# Tuning a minibinder against a Lactobacillaceae effector binding domain

A methionine, greasy and flexible, sits on a helix of the target, an effector binding domain-containing protein from Lactobacillaceae. A 65-residue minibinder was designed against this helix and its surroundings. All structures and binding effects here were inferred by computation, not observed.

Target sequence: MSFEIKTLHRKLISGLATVLPAATNPDELPAVSEVKDEYIKKLADSKEDYKVDSCENKFYGINFNTDKPNYLVGVRTETEIADLSSFEIPAGDYAEFTTDKKSRLELDQFIGGAYAEIMSSNDYNINGNFNIEIIDCLVENHDKEFKVLIPITNK

Starting binder: MTKEELIEIIAEFMPEFYDKVPPEFKYSFLEKLIEIEEKKTGIKLGSAALEELYEKYKELYEKNQ

That methionine, the target's Met119, shares its helix with Gly112, Tyr115 and Ala116, and the binder laid its second helix against them. Each trial made one or two swaps in the parent sequence, meaning the best design so far.

## Trial 1: Y27F and F29A

The Y27F, F29A variant was predicted to bind less tightly than the parent sequence. The binder's Phe29 had covered the target's Gly112, Tyr115, Ala116 and Met119, but alanine reached only Gly112. Binder Phe27 kept tyrosine's contact with target Pro26 and added Thr24 and Asn25. Losing the Phe29 ring was the likelier cause, though neither swap was tested alone.

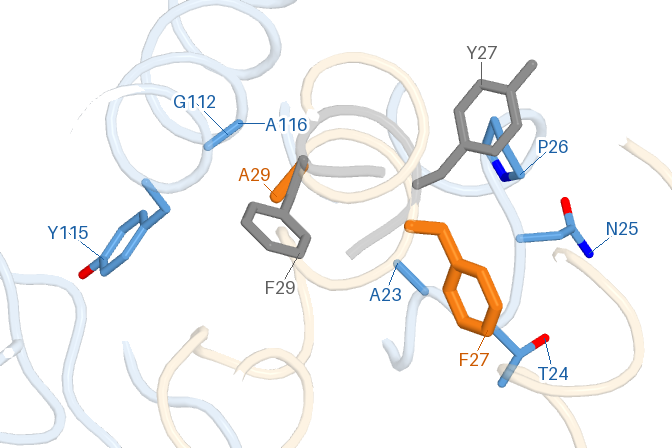
F29A and Y27F near the target's Pro26, Gly112, Tyr115 and Ala116, with old side chains gray, new ones orange and target residues blue. Dashes in these pictures mark polar contacts in a single prediction; some don't hold up in repeat predictions, and the text doesn't count them.

## Trial 2: F29A and K32Y

Following F29A and K32Y, modelled binding was weaker. Binder Tyr32 kept lysine's contacts with the target's Gly113 and Ala116 and added Met1, while Ala29 again touched only Gly112. A ring one turn along the helix apparently could not replace the one removed.

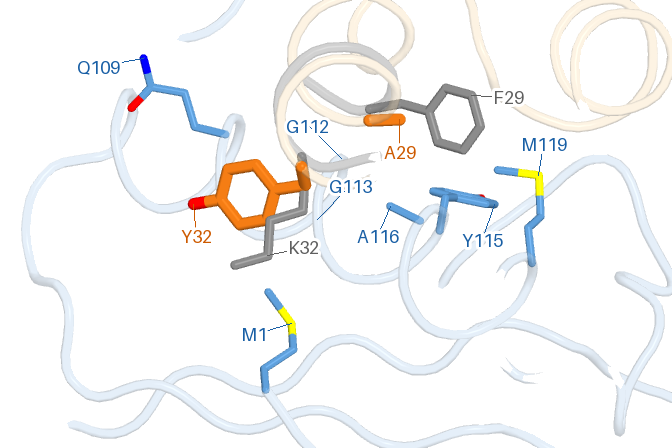
F29A and K32Y beside the target's Met1, Gly112, Gly113 and Ala116.

## Trial 3: E24L

The predicted consequence of E24L was roughly preserved binding. The binder's Glu24, early in the second helix, had rested on target Val32. Leucine also reached Leu20, Ala23 and Pro69, nonpolar partners that suited it, yet the wider contact brought no clear gain.

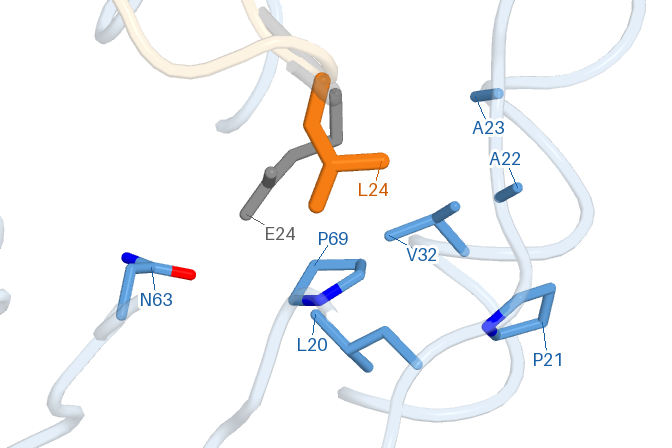
E24L among the target's Leu20, Ala23, Val32 and Pro69.

## Trial 4: E37D

The computed effect of E37D on binding was negative. The binder's Glu37, late in the second helix, had grazed target Ser120, and the shorter aspartate made no lasting contact. So faint a touch hardly explained the result; aspartate's poorer fit in helices may have contributed.

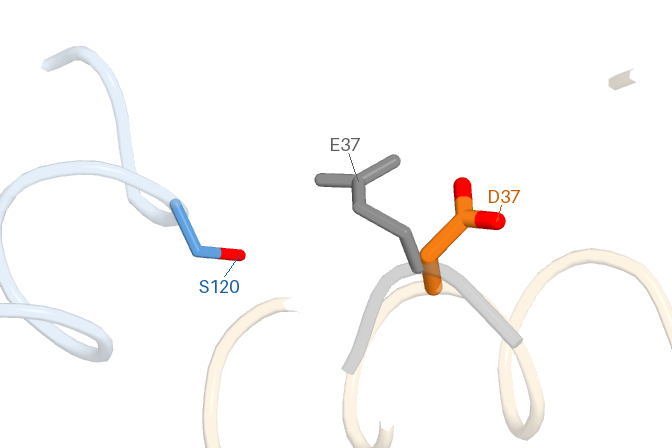
E37D near the target's Ser120.

## Trial 5: F25G

For F25G, the computation gave weaker binding. The binder's Phe25 had nestled against the target's Asn63, Asp108, Ile111 and Gly112, whereas glycine only brushed Asp108 and Gly112. Removing the ring probably left a hollow and loosened the helix too.

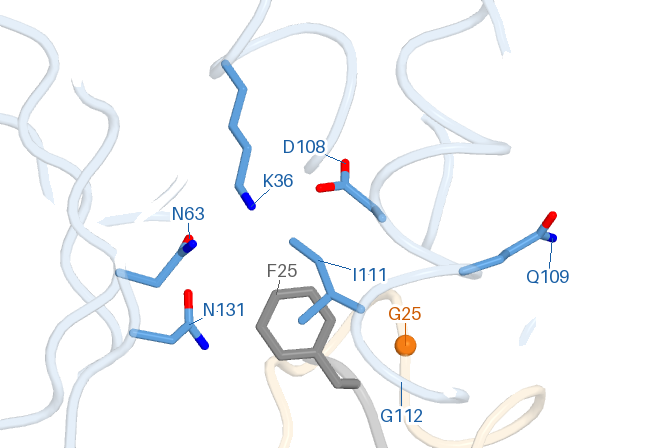
F25G facing the target's Asn63, Asp108, Ile111 and Gly112.

## Trial 6: S28Q

With S28Q, the binder was expected to bind less tightly. Its Ser28 had sat against target Gln109. Glutamine kept that contact and reached target Leu29, but the binder's neighbouring Phe29 lost touch with Gly112. The longer side chain may have nudged the helices apart.

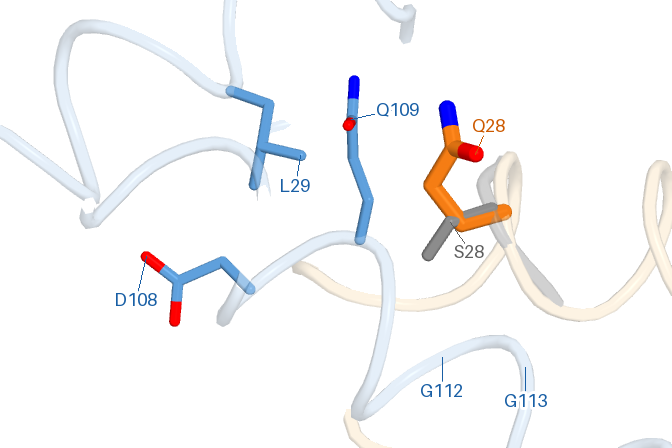
S28Q near the target's Leu29, Gln109 and Gly112.

## Trial 7: K20F and F25R

The K20F, F25R variant was predicted to bind far less tightly than the parent sequence. Binder Lys20 had lain on target Ile126, and Phe25 against the patch around Ile111. The variant could not be placed on the target reliably, so its contacts were unknown. Burying arginine's charge was a plausible penalty, but the swaps were not separated.

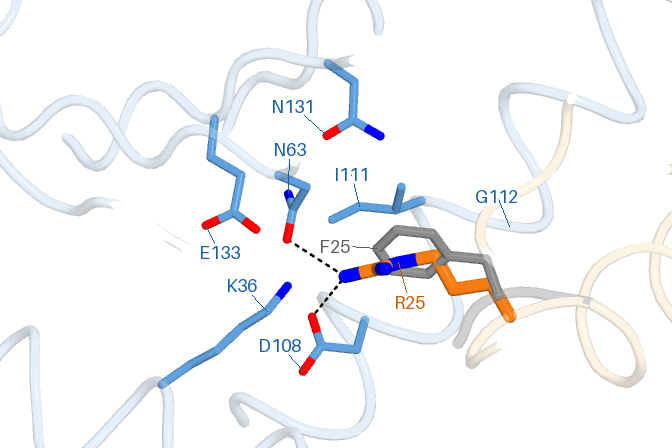
F25R with the target's Asn63, Asp108, Ile111 and Gly112.

## Trial 8: P22N and E24A

Following P22N and E24A, modelled binding was much weaker. The binder's Pro22, in the loop before the second helix, had touched target Tyr115; asparagine met Pro69 instead. Binder Ala24 still touched target Val32. These modest shifts did not explain so large a drop, and either swap could have been responsible.

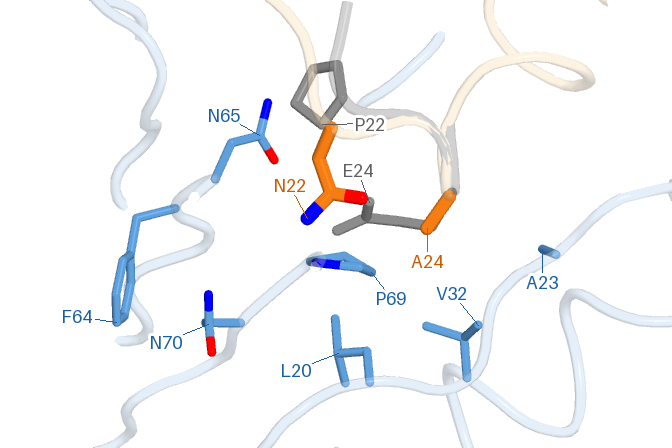
E24A and P22N near the target's Val32 and Pro69.

## Trial 9: S28N

S28N left predicted binding about where it was. Like serine, the binder's Asn28 lay against target Gln109, while binder Phe17 gained contacts with Ile118 and Ile126. Beside the glutamine result, this suggested room for a short polar side chain but not a longer one.

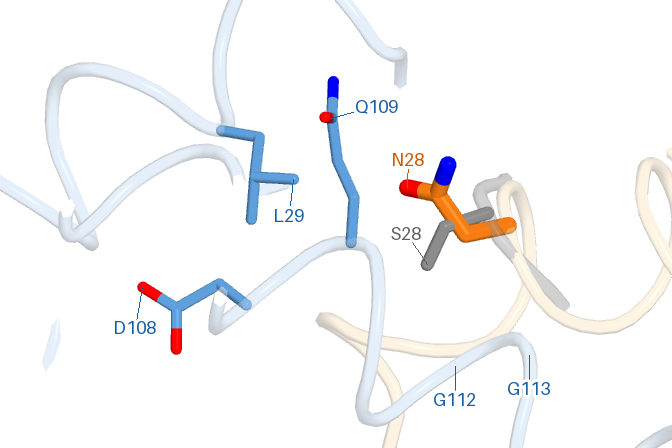
S28N beside the target's Gln109.

## Trial 10: K20E

The computed effect of K20E was essentially neutral. At this position, late in the binder's first helix, glutamate leaned on target Ile126 as lysine had. Since reversing the charge mattered little, the contact probably relied on the hydrocarbon stem that both residues share.

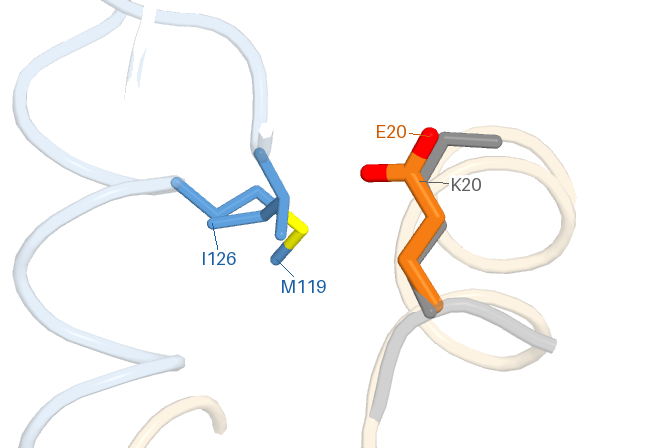
K20E near the target's Ile126 and Met119.

## Trial 11: F13N

For F13N, the computation gave nearly unaltered binding. The binder's Phe13, in the first helix, had made no persistent target contact, and asparagine just skimmed Met119. In this parent sequence, the ring seemed dispensable.

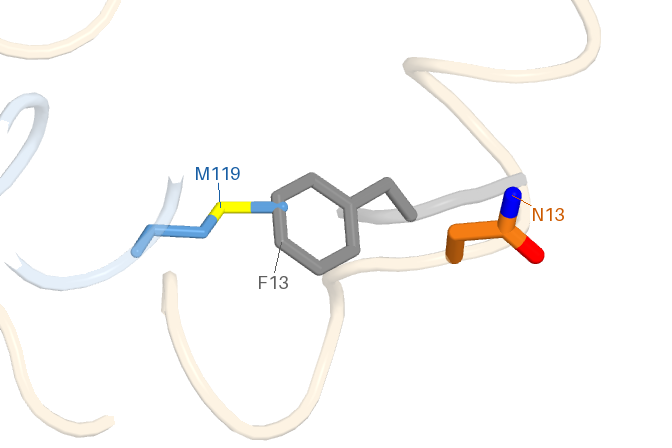
F13N near the target's Met119.

## Trial 12: L53V

With L53V, the binder was expected to bind more tightly. Neither leucine nor valine, in the binder's third helix, held any contact with the target, so the effect was presumably indirect, perhaps through repacking of the helices.

Elsewhere, binder Lys20 gained a hydrogen bond to the backbone of target Ile126, and binder Phe13 and Glu16 met Ser120 and Met119, respectively. Some contacts were lost, including binder Phe17 with Met119 and Pro22 with Tyr115. The variant became the parent sequence.

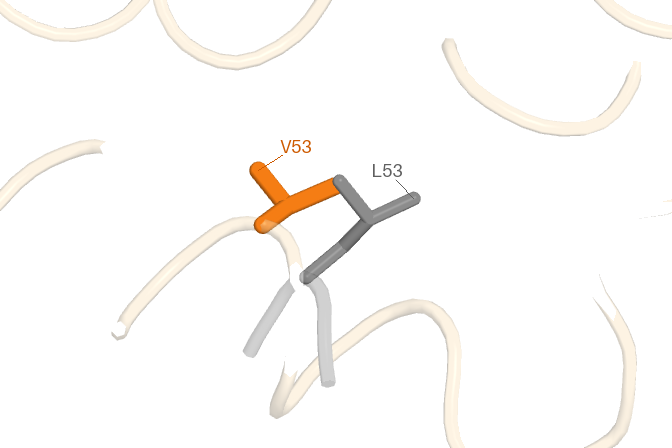
L53V, with no target residue close enough to be drawn.

## Trial 13: V21M and P22S

The V21M, P22S variant was predicted to bind more tightly than its parent. In the binder's loop, Met21 lay on target Tyr115 as valine had, offering a longer, pliable partner for the ring. Binder Pro22 had by now rested on target Asn63; serine only grazed Phe64, Asn65 and Pro69.

Binder Phe17 settled against the target's Ile118, Met119 and Ile126, while Phe13 and Glu16 withdrew from Met119. The altered loop may have seated Phe17 better, though neither swap could be credited alone. Both were carried forward with L53V.

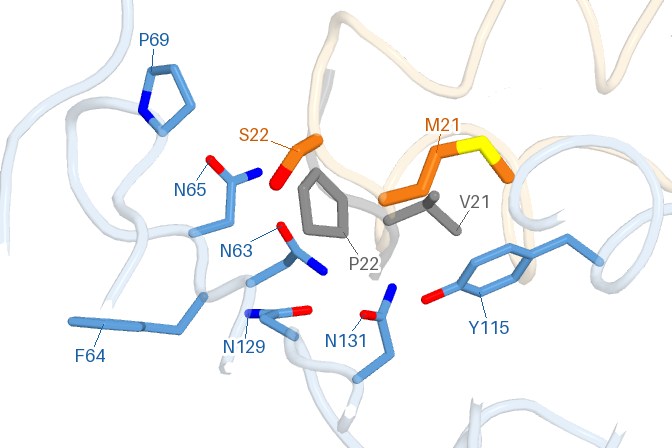
P22S and V21M near the target's Asn63, Asn65, Pro69 and Tyr115.

## Trial 14: K20L and E24D

Following K20L and E24D, modelled binding was far weaker. Binder Leu20 still touched target Ile126 but could not make lysine's hydrogen bond to its backbone. In this parent sequence, binder Glu24 formed a salt bridge with target Lys36; aspartate lost it and kept only Val32. Each swap thus removed a polar link.

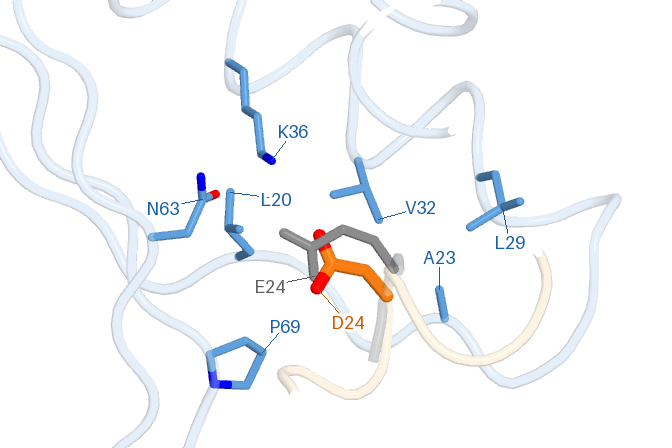
E24D near the target's Val32 and Lys36.

## Trial 15: E24D

The predicted consequence of E24D alone was greatly weakened binding, so the previous drop did not require K20L. Binder Asp24 lost target Lys36 and merely brushed Ala23, Leu29, Val32 and Pro69. Being a carbon shorter, it probably held its charge near nonpolar surface, short of the lysine. Leucine's earlier tolerance, in a different parent, suggested that reach and packing mattered as well as charge.

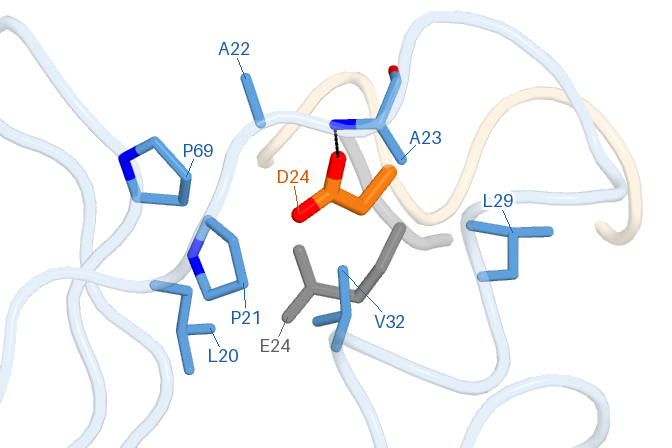
E24D among the target's Ala23, Leu29, Val32 and Pro69.

## Trial 16: F13M

The computed effect of F13M was negative. The binder's Phe13 had only grazed target Met119, while methionine pressed against it. The contacts did not explain the loss, but they showed that touching more of the target need not improve a prediction.

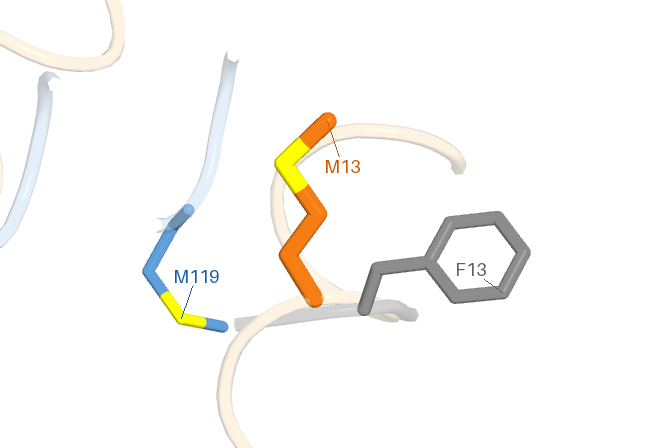
F13M beside the target's Met119.

## What the predictions favored

The best design came from trial 13. It carried V21M, P22S and L53V, had a confidently modelled interface and was predicted to bind far better than the starting binder.

Final binder: MTKEELIEIIAEFMPEFYDKMSPEFKYSFLEKLIEIEEKKTGIKLGSAALEEVYEKYKELYEKNQ

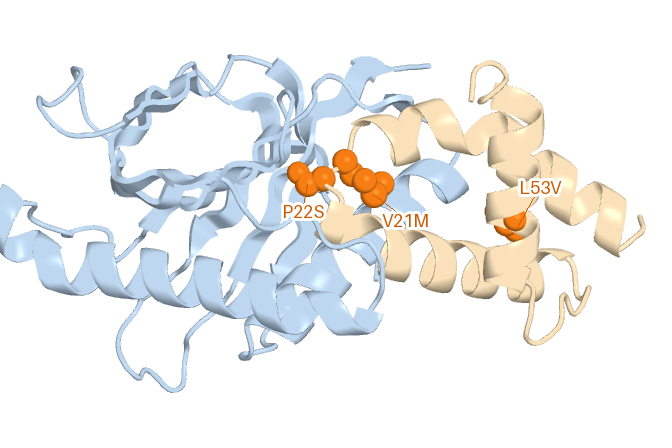
The whole final complex, with the target pale blue, the binder pale orange and the side chains that differ from the start as orange spheres.

The predictions favored large nonpolar side chains along the target's helix: binder Phe25 beside Ile111, Phe29 over Gly112, Tyr115, Ala116 and Met119, and Phe17 against Ile118, Met119 and Ile126. The binder's Met21 covered Tyr115, and its Leu33 and Ile36 extended the packing around Ala116. Away from the interface, valine was preferred to leucine at binder position 53.

Polar links bordered this core. Binder Glu24 reached target Lys36, binder Lys20 and Ser28 hydrogen-bonded to the backbones of Ile126 and Gln109, and binder Glu37 and Lys40 bonded to Ser120. The predictions argued against stripping the rings from binder positions 25 and 29, shortening Glu24 or Glu37 to aspartate, and placing glutamine at 28 or methionine at 13.